# Mutating a minibinder against a DsrE/DsrF-like protein

The target is a DsrE/DsrF-like family protein from Pseudomonadota.

Target sequence: MKKSIALALALACAATAAQAEELFVSIHSSSPMAQGAGLVLAGQALEQKASVRVLLCDAAGDIALSSQDGKAQPTLKPRNVTPQQMLQGIIKGGAKVEVCALYLPNTGKQPTDLLAGVTAAKPADVAAHLLKPGVKTLAF

The binder is a 63-residue helical miniprotein.

Starting sequence: QQQQEQEEEEALQFFINLLNDPEDQRGAERMFRRVPPRYRAEGLSPARIAFRAWFHFLLYGPQ

Co-folded model of the target and the binder:
Amino acid sequence: MKKSIALALALACAATAAQAEELFVSIHSSSPMAQGAGLVLAGQALEQKASVRVLLCDAAGDIALSSQDGKAQPTLKPRNVTPQQMLQGIIKGGAKVEVCALYLPNTGKQPTDLLAGVTAAKPADVAAHLLKPGVKTLAF
Amino acid sequence: QQQQEQEEEEALQFFINLLNDPEDQRGAERMFRRVPPRYRAEGLSPARIAFRAWFHFLLYGPQ
């Protein structure tokens, strides 16, 4: 009896912990400030212990490429870092970062061209996530 | 304990290398090394601890 009650209480605690806030940030803009704004909010959500997913589409997928083909990326004040540097930081901080399923085939890139920790999204998985109750979404 | 300290040092260097200005790198390193022990008591991984310090520095500077 006590062991069964203790197990039920432990399961209830685990279920409560699984109710952490979830933020989904979609970024499609070519604007470094728009990219940075999405990444700042992703980072702030991580600071507040939310589960964070970031989807990079269209022009914003380019910040996830390991090689920038010698093109200097714009920096953002006040610390003069690039959106890619911000992206690398939130990946290390625990965000799940993906490029849109359309990105690689339409840009001629391969999965090995992406930064460590970035994968191509599967549209069905993203849709299932977005249809969950309580997922907060932002688009930039 | 030694392994966790090594992982903390590796995470610290990862985030320092995400800054471009040498003065920012030095300021961030000083701030990172002041991160309170309570973060480890919260069960945060070395990467999450370093991320918190780096992200705070990115937004607010060395304070």

The site takes in two helical stretches of the target, L39 to E47 and Q85 to G93, along with loop residues K49 and P78 to V81. Its helical glycines, G43, G89 and G93, leave room for a partner's side chains to lie close to the backbone.

Every structure and outcome here is a model's prediction, with no experiment behind it. Each variant is built on, and compared with, the best design so far, called the template.

## 1. F15Y/L18F/L19K

What affinity change is expected from F15Y/L18F/L19K? The binder's F15 rests on target G89 and K92, L18 lies against Q85 and Q88 with a backbone hydrogen bond to Q85, and L19 grazes V81 and Q85.

A large decrease is predicted, with no reliable bound structure. Bulkier side chains at 15 and 18 may crowd the target helix, though no single mutation can be blamed.

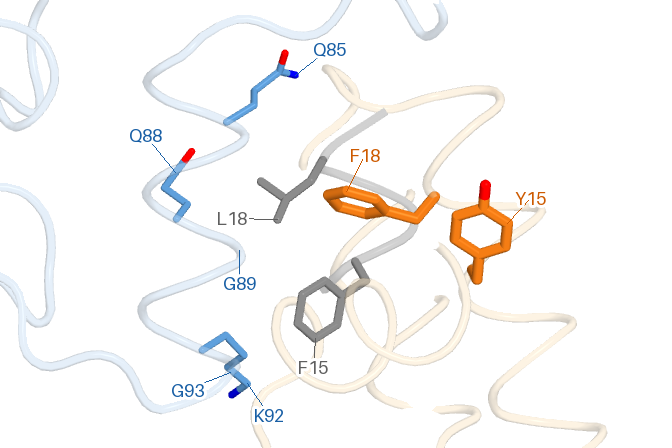
L18F and F15Y, laid onto the template's pose near target Q85, Q88, G89 and K92, with old side chains gray, new ones orange and target residues blue. These views use one predicted model apiece and draw its polar contacts as dashes; the text follows the consensus of the predictions, so the two can differ.

## 2. L19H/F51D/W54A

Is L19H/F51D/W54A worth making? Binder L19 is peripheral, F51 nestles among target G43, L46, G89, I90 and G93, and W54 covers G89.

Probably not: binding is predicted to fall steeply, and the binder finds no convincing placement. Losing two aromatic rings while putting a charge into a nonpolar hollow is a plausible cause.

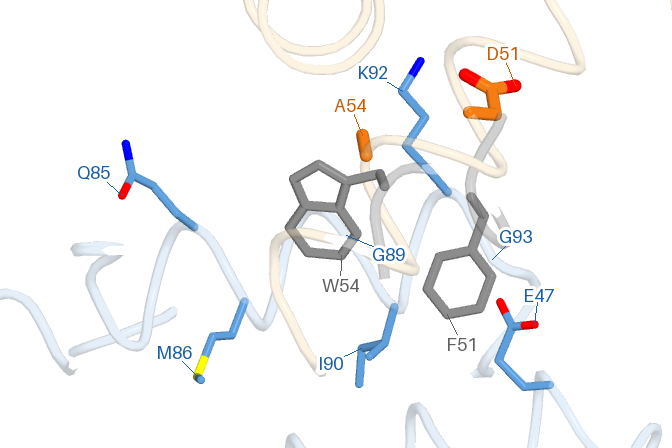
F51D and W54A beside target M86, G89, I90 and G93.

## 3. F51V

Were the binder to carry just F51V, how would it fare? This puts a small hydrophobic residue where the ring spans target G43, L46, G89, I90 and G93.

Likely far worse than the template, with no dependable docking. Hydrophobicity alone seems insufficient here: valine probably cannot reach across the hollow between the two target helices.

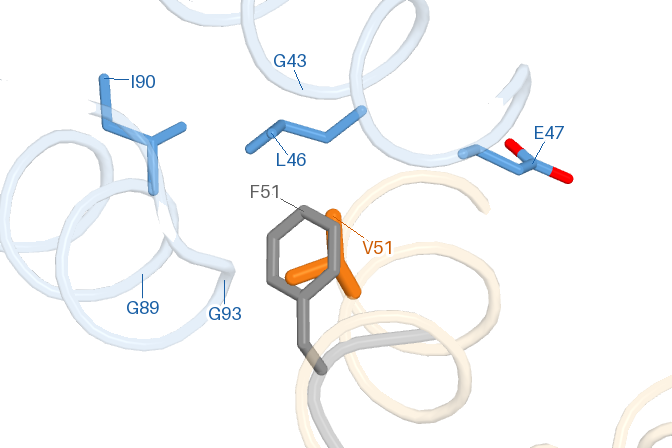
F51V with target G43, L46, G89, I90 and G93.

## 4. L18F/F55Y/L59W

Would L18F/F55Y/L59W mature affinity? Binder L18 touches target Q85 and Q88, F55 lies along V40, G43, Q44 and E47, and L59 meets V40 and Q44.

No, predicted affinity erodes badly, and the complex cannot be modelled with confidence. All three side chains grow, so crowding is possible, but their effects cannot be separated.

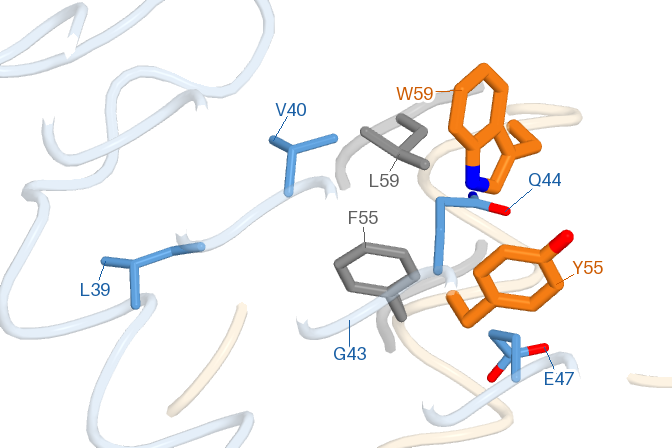
F55Y and L59W, laid onto the template's pose near target V40, G43, Q44 and E47.

## 5. F15W

Is binding better after F15W, or not? The binder's phenylalanine sits against target G89 and K92.

Not better: it is predicted to be much worse, with no clear binding position. Aromatic character is retained, so the larger indole may simply not fit this close to the target's backbone.

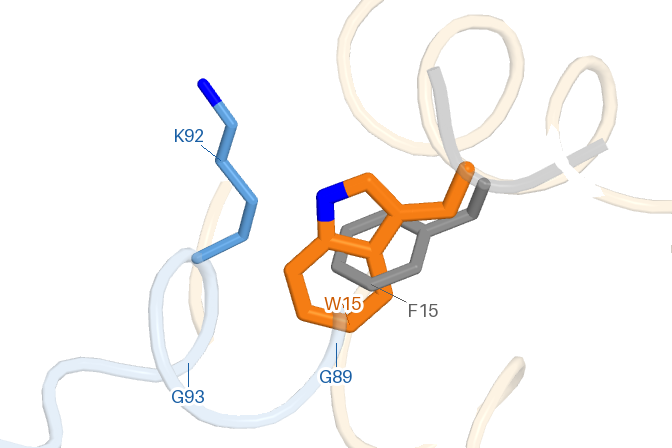
F15W next to target G89, K92 and G93.

## 6. F57N

Would F57N hurt the binder's grip? Its F57 ring leans on R79 in the target loop.

Yes, binding is predicted to weaken. N57 only brushes R79, and binder F14 loses touch with target Q88. An aromatic face suits arginine's flat, charged end and its carbon chain, and a small amide probably offers too little surface.

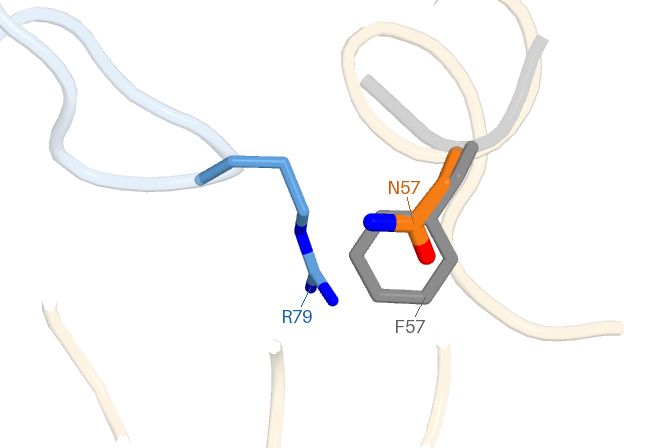
F57N beside target R79.

## 7. G27A

What should G27A do to affinity? G27, in the binder's second helix, has no lasting contact with the target.

An increase is predicted, and this variant becomes the template. A27 stays off the target too, so contacts do not explain the gain. Alanine favors helices more than glycine does and may steady the fold.

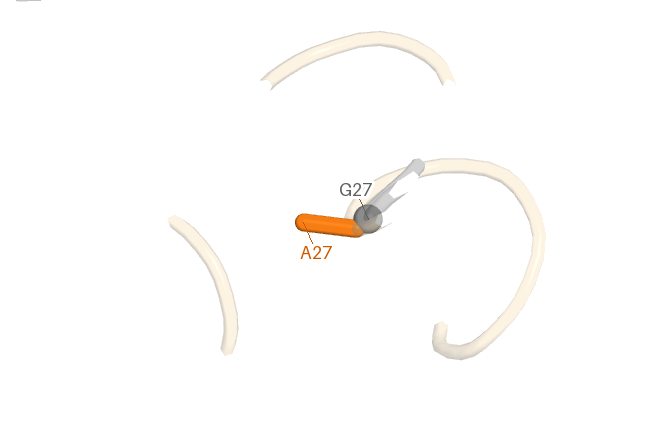
G27A, with no target residue near enough to draw.

## 8. F55W

Is F55W worth a try? Binder F55 covers target V40, G43, Q44 and E47.

Not for binding, where little change is expected, so the template stays. W55 keeps the same neighbors and adds a hydrogen bond to Q44. There seems to be room for a larger ring, but a new hydrogen bond need not pay, perhaps because it replaces bonds to water.

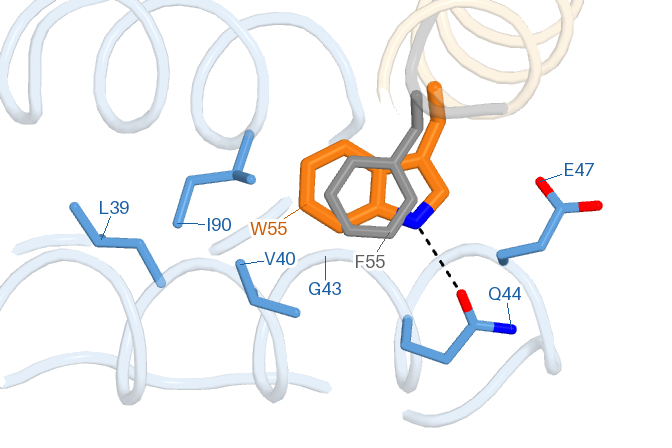
F55W with target V40, G43, Q44 and E47.

## 9. F55W/L58A/G61D

How would a binder carrying F55W/L58A/G61D compare? F55 lies on the target's V40 to E47 stretch, L58 presses against R79 and V81, and G61 skims R79.

Likely far worse than the template. A58 only grazes P78 and R79, D61 grazes P78, and W55 shifts toward L39, M86 and I90. Binder W54 moves from G89 to V81, and F57 gains a backbone hydrogen bond to R79.

Since F55W alone is tolerated, the other mutations or the combination probably unsettle the interface. A gap left by L58 is one candidate.

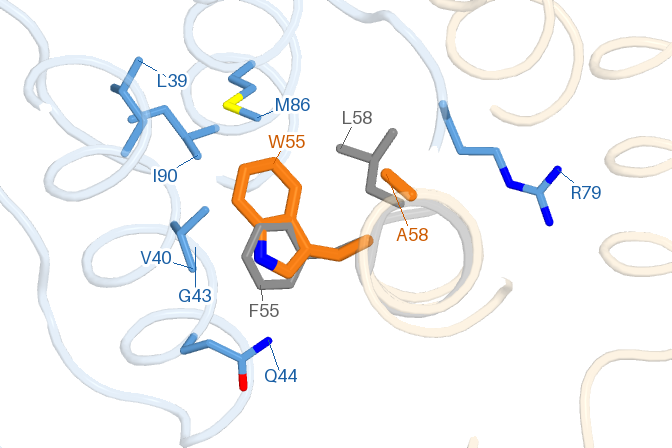
F55W and L58A among target V40, G43, R79, M86 and I90.

## 10. R38K

Does R38K count as affinity maturation? R38 belongs to the binder's second helix and makes no regular target contact.

No, predicted affinity stays about flat, and the template is unchanged. K38 also stays clear of the target and keeps the positive charge, which may explain the indifference.

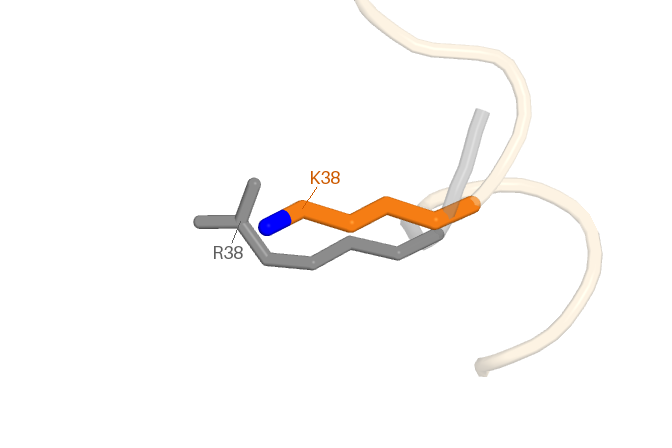
R38K, with no target residue close enough to show.

## 11. L18Y/F55T/F57Y

Does L18Y/F55T/F57Y make binding better? Binder L18 contacts target Q85 and Q88, F55 covers the patch around G43, and F57 rests on R79.

No, it is predicted to be far worse, and no trustworthy complex emerges. Threonine gives up the broad ring at 55, while tyrosine may crowd position 18. Either could matter, as could the added hydroxyl at 57.

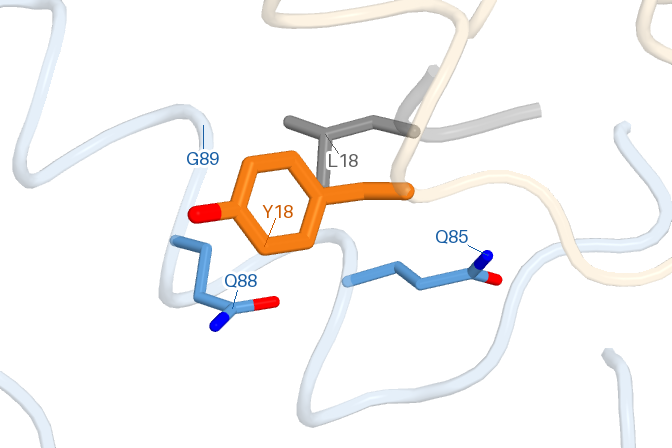
L18Y near target Q85, Q88 and G89.

## 12. A28F

Would A28F loosen the binder's hold? A28, in its second helix, does not steadily touch the target.

No, binding is predicted to improve, making this the new template. F28 makes no steady target contact either, and binder L18 even loses its backbone hydrogen bond to Q85. The interface offers no explanation, though the ring might improve packing within the binder.

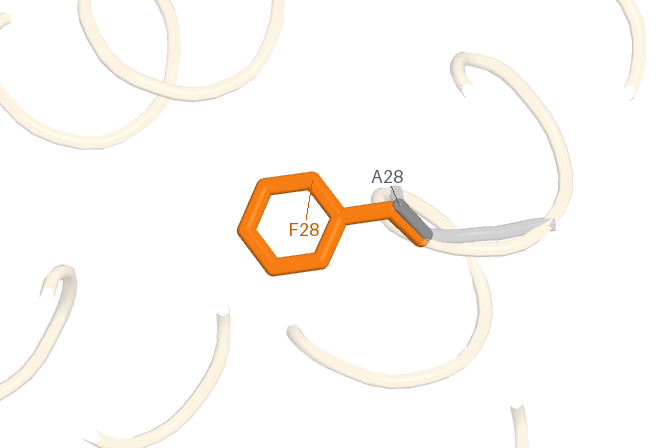
A28F, with no target residue in drawing range.

## 13. F14K/R52H/F55I

Which way is affinity expected to move with F14K/R52H/F55I? Binder F14 lies against target K92, R52 against E47, and F55 against V40, G43 and Q44.

Sharply down, by the prediction. K14 and H52 keep the same partners, while I55 touches G43 and E47 but loses V40 and Q44. Binder L18 picks up K92 and W54 picks up Q85, as R48 stops resting on G93.

Lysine beside K92 may be repelled, histidine is a poorer charge match for E47, and isoleucine covers less surface. All three could contribute.

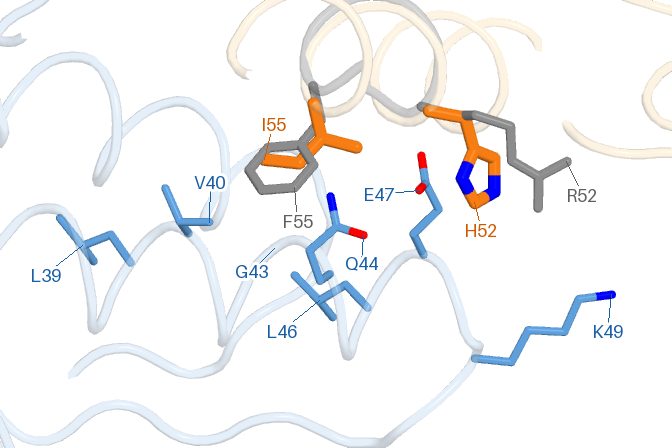
F55I and R52H with target V40, G43, Q44 and E47.

## 14. M31F/P36K/P37D

Is M31F/P36K/P37D worthwhile? All three positions lie in the binder's second helix, without sustained target contact.

Probably, yes. A gain in binding is predicted, and the variant becomes the template. The new residues also stay off the target, so any benefit is presumably indirect. Replacing prolines can restore backbone hydrogen bonding in a helix, but this variant alone cannot assign credit.

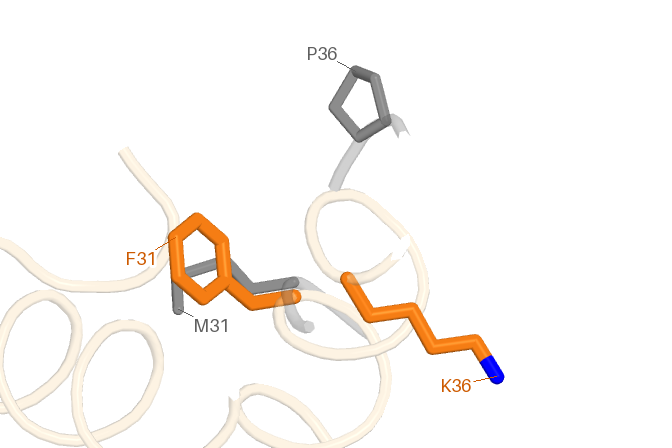
M31F and P36K, with no target residue near enough to appear.

## 15. F31M

With F31M restoring the original methionine, how would the binder fare? Its F31 has no persistent contact with the target.

Likely on par with the template, which keeps F31. M31 does not engage the target either. This suggests that the previous gain owes more to P36K, P37D or both than to the ring at 31.

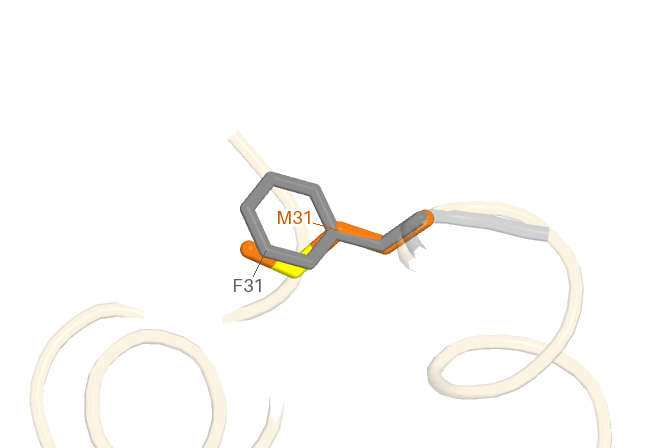
F31M, with no target residue close enough to draw.

## 16. F15Q/L18I/D24Y

Is F15Q/L18I/D24Y an affinity-maturing change? Binder F15 contacts target G89 and K92, L18 contacts Q85 and Q88, and D24 forms a salt bridge with R79.

No, predicted affinity drops heavily, and the binder has no reliable position on the target. The variant removes a ring, reshapes the leucine and gives up the charge opposite R79. Any of these could be costly.

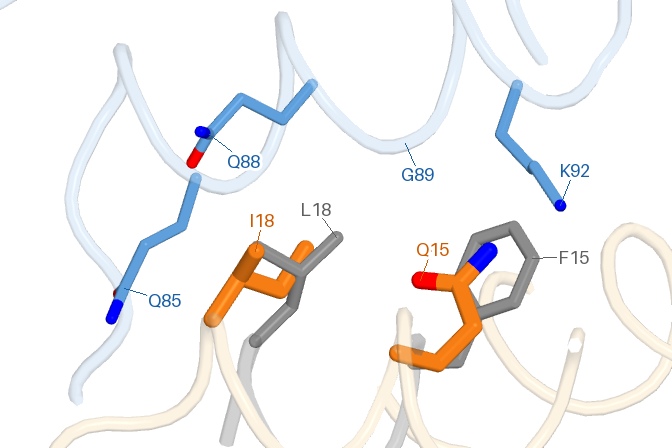
L18I and F15Q beside target Q85, Q88, G89 and K92.

## 17. N20S/F55L/F57E

Is binding any better with N20S/F55L/F57E? Binder N20 hydrogen-bonds to target Q85 and the backbone of N80, F55 covers V40, G43 and Q44, and F57 leans on R79.

No, it is predicted to be much worse. S20 keeps only the Q85 bond, and L55 trades V40 and Q44 for E47. E57 lies against R79 and forms a salt bridge with it, while binder D24 moves closer to that arginine and L58 slips off it.

Neither the new salt bridge nor relief of a like-charge contact between binder R52 and target K49 rescues the variant. Lost packing and the missing N80 bond may outweigh both.

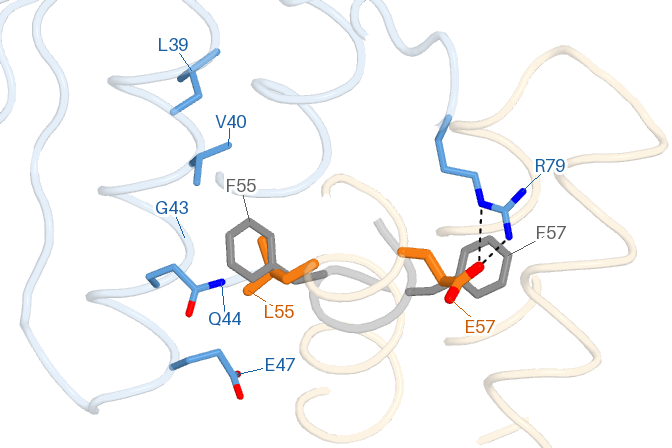
F55L and F57E with target V40, G43, Q44, E47 and R79.

## The resulting design

The best design is variant 14, which carries G27A/A28F/M31F/P36K/P37D. It is predicted to bind far better than the starting design, with a confidently modelled interface.

Final sequence: QQQQEQEEEEALQFFINLLNDPEDQRAFERFFRRVKDRYRAEGLSPARIAFRAWFHFLLYGPQ

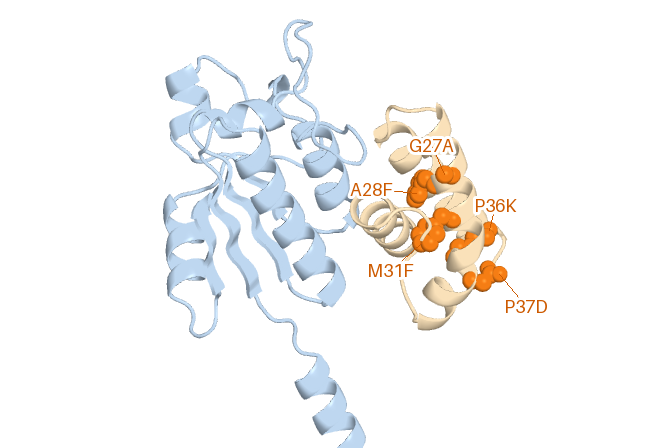
The final complex, with the target pale blue, the binder pale orange and the side chains that differ from the start as orange spheres.

## What this target wants

The predictions favor aromatic rings against the target's glycine-bearing helices. The clearest cases are binder F51, which reaches L46, E47, G89, I90 and G93, and F15, which covers G89 and K92. Both appear to need phenylalanine's size, since valine at 51 and tryptophan at 15 each bring a large predicted loss. Position 55 accepts phenylalanine or tryptophan over V40, G43 and Q44, and F57 suits target R79 better than asparagine does.

Binder F14, L18, W54, L58 and L59 supply the surrounding hydrophobic contact. Polar links run from binder N20 to target N80 and Q85, from D24 to R79, from R52 to E47, and from R48 to the backbone of L46 and G93. None of these positions is tested alone, so their individual needs are less certain.

The predictions argue against shrinking the interface rings, changing several contact residues at once, or assuming that a new hydrogen bond or salt bridge will help. They favor keeping the binding face intact and refining the second helix, where A27, F28 and the K36/D37 pair accompany better predicted binding without steadily touching the target.